Designing a minibinder for the MARF1 HTH OST-type domain

Target, the HTH OST-type domain of bovine meiosis regulator and mRNA stability factor 1 (MARF1): RTKQFSKDVVDLLRHQPHFRMPFNKFIPSYHHHFGRQCKLAYYGFTKLLELFEAIPDILQVLECGEEKILTLTEVE

Starting minibinder, 91 residues: MLEALRREIARLARRGDKESLFEMLEELTLLLGAVEEAERVSGREMRAALEALRIARRAIRRNRHYFDGLTLYWWRALRREIEEELRRKAQ

Modelled complex:
């Protein structure tokens, strides 16, 4: 099931500047891009961070000061 | 369980700091999922879910400065979706 989420992540982030976005904007941006809610429980998680940690080959979470930034693992 | 989600949403809303409020937003997506998974929602569960939405709405309005327009649009859509699903599952 996380393979389906990984495809969504790649699609969403490739449309972001430098293939990066703030962690706190992921869920609203997902909804805006796909027209549907991001449903963590469908993938077996209750925390978004846990879901991201399950796909490290696709997405990395970077700590920039007090802010978390999402980036594609294979971004140029 | 809807009651557990209401309690956690209330706890996070009471904290009111930025981190807690964004965690509350995540809990709200779990609330939608829980209602969708339920075959039916009892009157007690209905009241818990509606109370959770009321608590979240107040917390977001009191702390608007943490949220941009995209997030507020998403919240309004999410609330509508939860309310619609609750209506479908009412006894």
């Amino acid at each position: 099931r996380t393979k389906q989420f990984s495809k969504d992540v790649v699609d969403l982030l490739r449309h972001q500047p430098h293939f990066r976005m703030p962690f706190n904007k992921f869920i609203p941006s997902y909804h805006h891009h796909f027209g549907r809610q991001c449903k963590l429980a469908y993938y077996g998680f209750t925390k978004l961070l846990e879901l991201f940690e399950a796909i490290p080959d696709i997405l990395q979470v970077l700590e920039c000061g007090e802010e978390k930034i999402l980036t594609l693992t294979e971004v140029e | 369980m809807l009651e557990a989600l209401r309690r956690e949403i209330a706890r996070l809303a009471r904290r009111g700091d930025k981190e807690s409020l964004f965690e509350m937003l995540e809990e709200l997506t779990l609330l939608l999922g829980a209602v969708e998974e339920a075959e039916r929602v009892s009157g007690r569960e209905m009241r818990a879910a509606l109370e959770a939405l009321r608590i979240a709405r107040r917390a977001i309005r009191r702390n608007r400065h943490y949220f941009d327009g995209l997030t507020l649009y998403w919240w309004r859509a999410l609330r509508r979706e939860i309310e619609e699903e609750l209506r479908r599952k009412a006894q």

The target site included a helical face carrying I27, P28 and H31, a loop running from Q37 to L40, and the stretch around T46 and L48. Target lysines K25, K39 and K47 added positive charge. The binder met this surface mainly with helices 2 and 4. Every structure and binding outcome here was predicted by computer, and none was measured.

1. Y73R was expected to hurt. The tyrosine on binder helix 4 had rested against target H31, whereas arginine found no lasting partner, and contacts with target I27 and S29 thinned too. An aromatic ring probably suited the histidine better than a flexible, charged chain.

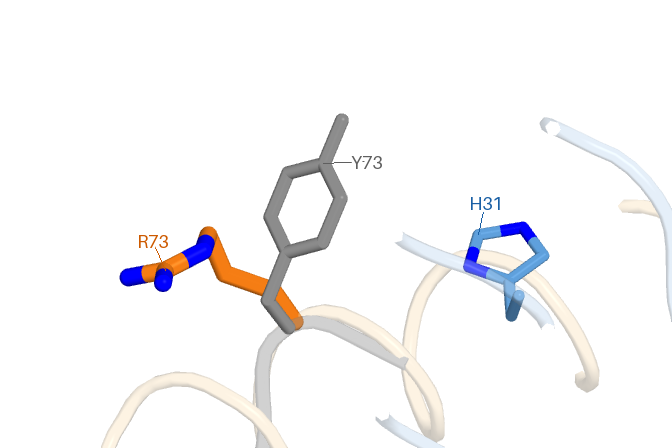
Y73R beside target H31, with the old side chain in gray, the new one in orange and the target residue in blue. Only one of the repeated predictions is pictured each time, with dashes for its possible hydrogen bonds; only those that persist from model to model count as bonds in the text.

2. T71D made little predicted difference. This helix 4 position exchanged packing against target P28 for a salt bridge to target K25, apparently an even trade. The starting design remained the running best.

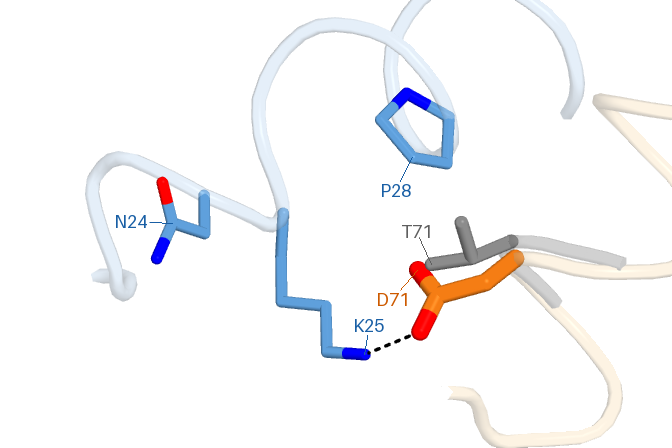
T71D with target N24, K25 and P28.

3. G33Q/T71D/W74Y was expected neither to help nor to hurt. On helix 2, Q33 reached the backbone of target L40 and A41 and hydrogen-bonded there. Binder D71 again paired with target K25, while Y74 preserved the tryptophan's contacts. A gain at one position may have masked a cost at another, but this variant could not separate them.

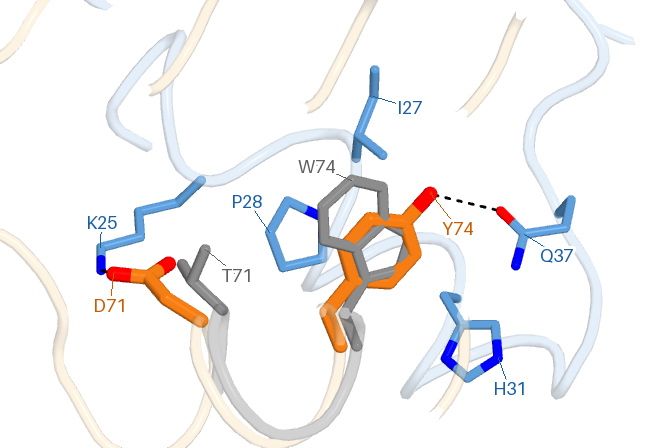
W74Y and T71D with target K25, I27, P28, H31 and Q37.

4. E26M/L32Y/M46R/Y73R was expected to hurt badly. On helix 2, M26 replaced a hydrogen bond to the target L48 backbone with nonpolar contact, and Y32 reached target K39 as well as Q37. Binder R46 stayed off the interface, and R73 again let go of target H31. Y73R had been unfavorable alone, so it probably explained part of the drop.

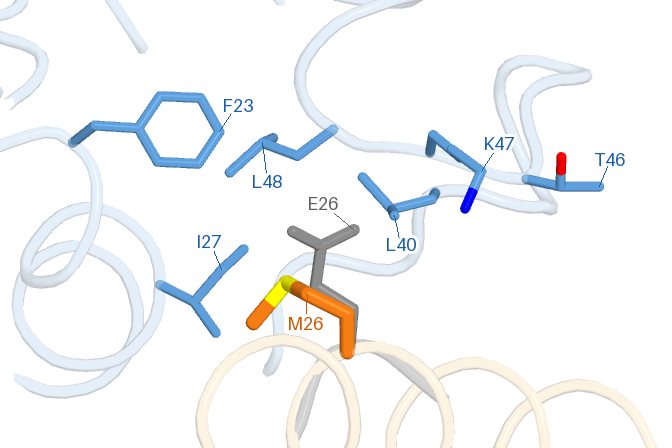
E26M among target F23, I27, L40, T46, K47 and L48.

5. T29M alone was also predicted to hurt a great deal. The helix 2 threonine had touched target I27, and methionine kept that contact while adding target L40. The contacts did not explain the loss, though the longer chain may have been an awkward fit.

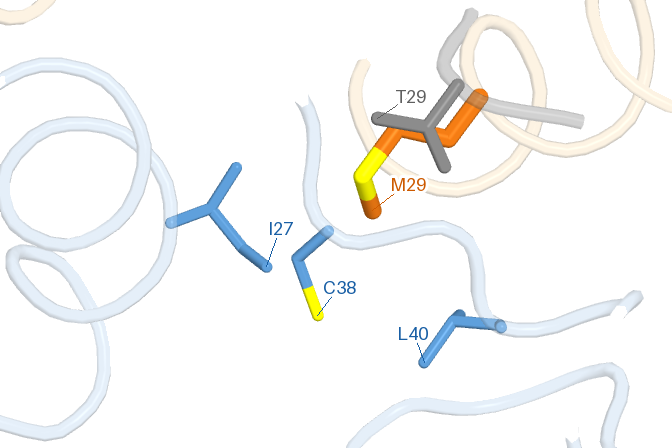
T29M near target I27, C38 and L40.

6. Together, F22Y/M46R/L50R/A77D were expected to hurt. Binder Y22 still lay against target N24, and neither helix 3 arginine engaged the target. On helix 4, D77 hydrogen-bonded to target H31, but nearby binder E81 lost its hold on target Q37. That loss, or placing charges at formerly hydrophobic positions, could have been responsible.

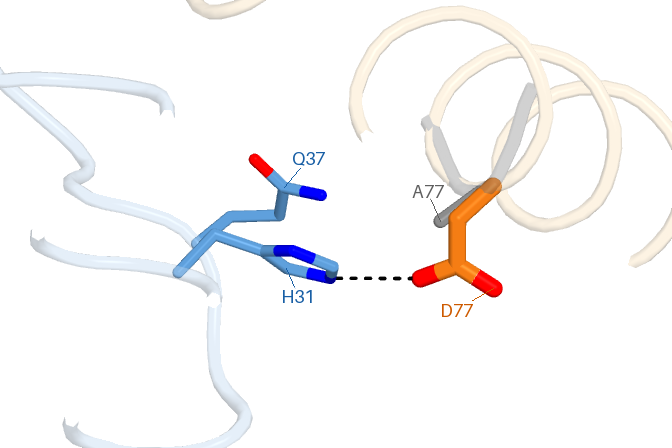
A77D with target H31 and Q37.

7. E26V/L32Q/W74S was expected to hurt severely, and the binder could no longer be placed reliably. Valine could not offer the glutamate's hydrogen bond to target L48, and serine lacked the broad ring that had covered target I27, P28 and H31. Binder L32 had also leaned on target Q37, so any of these changes might have mattered.

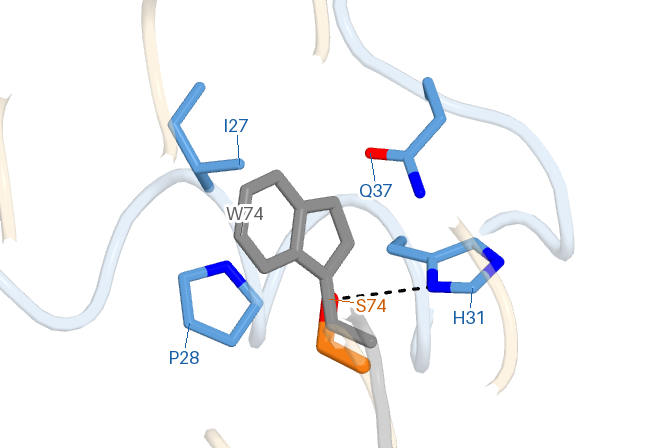
W74S with target I27, P28, H31 and Q37.

8. K18N/E23Y/D68Y/L70Y was likewise predicted to hurt greatly, leaving the bound arrangement uncertain. Binder K18 and E23 had made little contact, but loop residue D68 had paired with target K25, and binder L70 had nestled against target P28, S29 and H32. Those two were the likelier sources of trouble, although neither change was isolated.

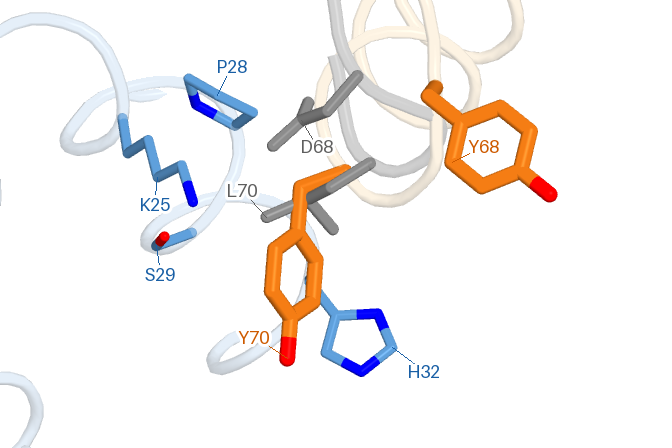
L70Y and D68Y with target K25, P28, S29 and H32.

9. L25F/E26D/A48I/T71N left predicted binding about level. The shorter binder D26 still hydrogen-bonded to the target L48 backbone, suggesting that either acid could serve. Binder F25 and I48 made no persistent contact, and N71 only grazed target N24 and P28. The starting design was still the running best.

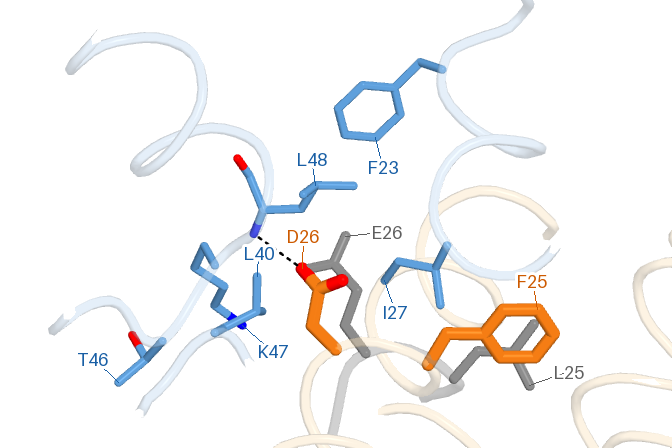
E26D and L25F with target F23, I27, L40, T46, K47 and L48.

10. G33E was expected to help greatly and became the running best. Where glycine had offered no contact, glutamate extended from helix 2 along target K39, L40 and A41 and hydrogen-bonded to the backbone of L40, A41 and Y42. A target helix began there, and the exposed NH groups at a helix start are natural partners for a carboxylate. The neutral glutamine in variant 3 had not bonded to Y42, hinting that charge mattered, although other changes clouded that comparison.

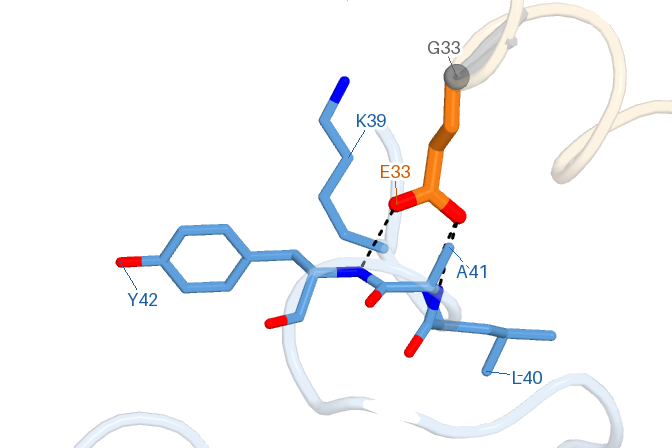
G33E beside target K39, L40, A41 and Y42.

11. Adding L30Y was expected to hurt sharply. The helix 2 leucine had sat against target L40 and T46. Tyrosine kept those contacts and added hydrogen bonds to the target backbone from T46 to L48, but binder E33 lost its packing with target L40 and its bond to Y42. The larger ring may have disturbed a more valuable neighbor.

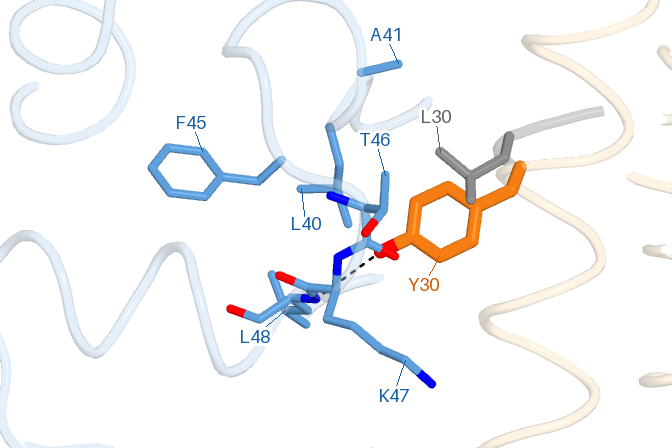
L30Y among target L40, A41, F45, T46, K47 and L48.

12. The combination E26Q/L30M/L32Y/L70I was predicted to hurt. Binder Q26 and Y32 retained their predecessors' contacts, but M30 touched target A41 in place of L40, and I70 held target P28 while losing S29 and H32. Leucine's shape may have fitted better at either position 30 or 70.

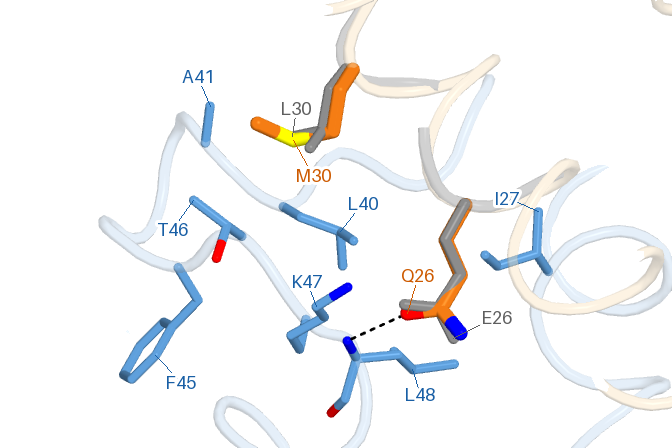
E26Q and L30M with target I27, L40, A41 and F45 through L48.

13. E36Q was expected to hurt heavily. The helix 2 glutamate had formed a salt bridge with target K39, and with glutamine no dependable model of the complex emerged. Since the two side chains are similar in size, the missing charge was the likely cause.

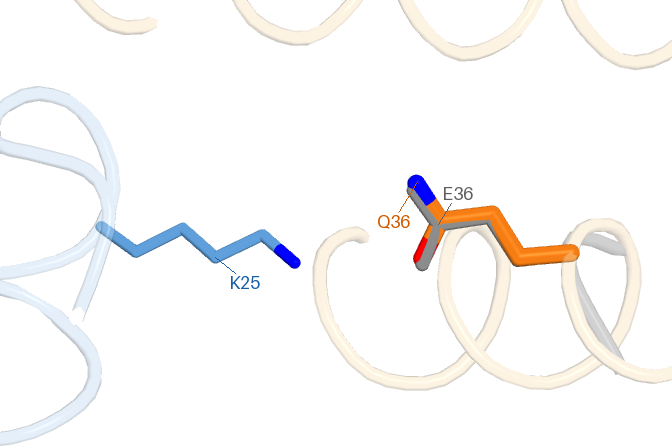
E36Q, with the old binder laid onto the new pose and target K25 drawn.

14. With E26M/L32Y/A48I/L78V, the expected effect was neutral, and the changes were not kept. Binder M26 traded its hydrogen bond for packing against target F23 and L48. Binder Y32 and V78 stayed on target Q37, and I48 remained off the interface. New salt bridges from binder E23 and E37 to target K47 and K39, respectively, may have offset any losses.

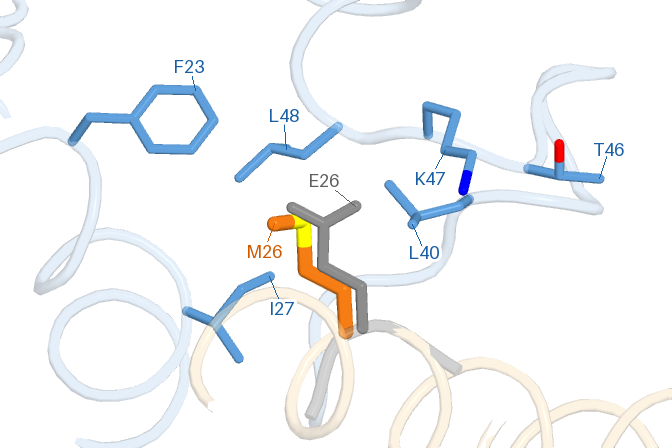
E26M surrounded by target F23, I27, L40, T46, K47 and L48.

15. A77S/L78I/E83L was expected to help and joined G33E in the running best. All three changes lay on helix 4: S77 only brushed target H31 and Q37, I78 met Q37 as leucine had, and L83 did not engage the target. Elsewhere, binder E26 gained packing with target L48 while binder T29 left target I27. These small shifts offered no clear explanation.

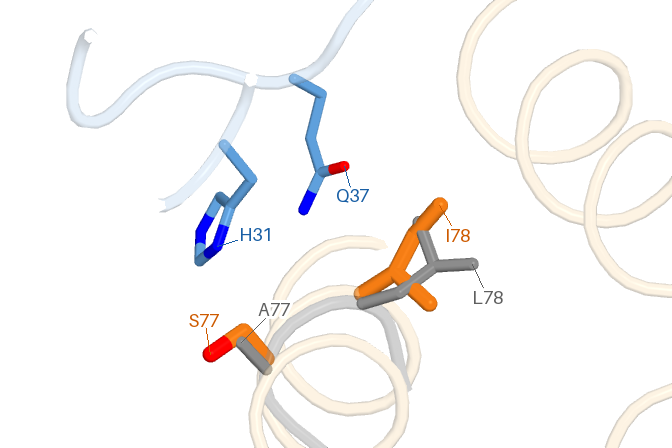
A77S and L78I with target H31 and Q37.

16. M1S/A4R/L25F/T71D was expected to help slightly and was carried forward. Binder S1 and R4 made no target contact. As D71 left target P28 to pair with target K25, binder F25 settled against P28, which it had not done in variant 9. The ring may have replaced the packing that T71D gave up, but the pair was never tested alone.

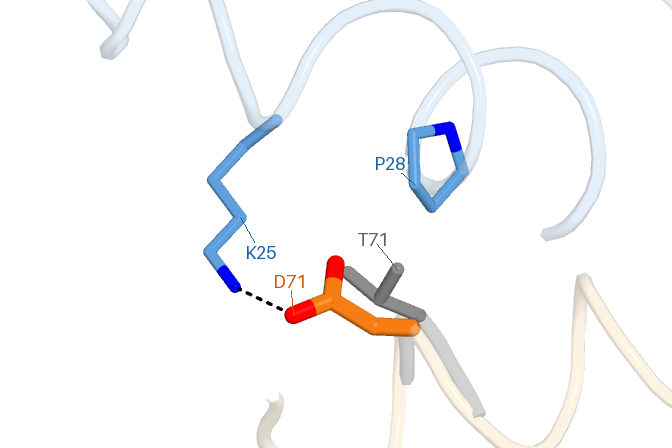
T71D beside target K25 and P28.

The best design overall carried M1S/A4R/L25F/G33E/T71D/A77S/L78I/E83L. It was predicted to bind far better than the start, with a confidently modelled interface.

Final sequence: SLERLRREIARLARRGDKESLFEMFEELTLLLEAVEEAERVSGREMRAALEALRIARRAIRRNRHYFDGLDLYWWRSIRREILEELRRKAQ

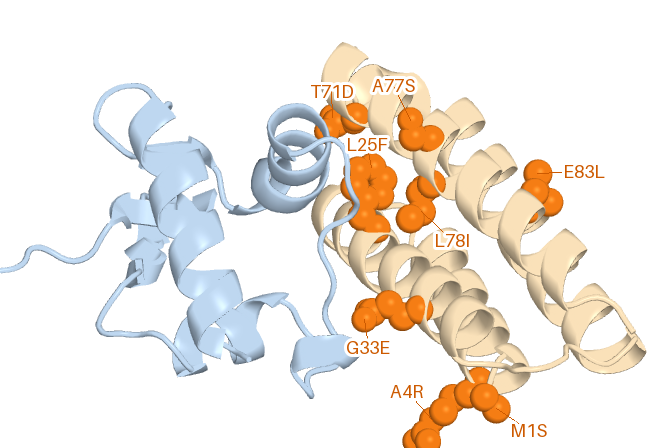
The final complex, with the target in pale blue, the binder in pale orange and side chains that differ from the start as orange spheres.

The predictions favored an acidic face on binder helix 2. The clearest cases were E33, bonded to the target backbone from L40 to Y42, and E36, paired with target K39. Binder E27 met target K47, and binder D68 and D71 met target K25. Position 26 was more forgiving, with aspartate and methionine each appearing in a neutral variant.

Alongside those acids, the models favored well-fitted hydrophobic side chains: binder L30 against target L40 and T46, binder L70 against target P28, S29 and H32, and aromatic rings at binder positions 73 and 74 around target H31. They argued against neutralizing E36, putting arginine at 73, or enlarging positions 29 and 30 to methionine and tyrosine, respectively. Those enlargements added contacts yet sharply weakened predicted binding, so extra contact alone was a poor guide.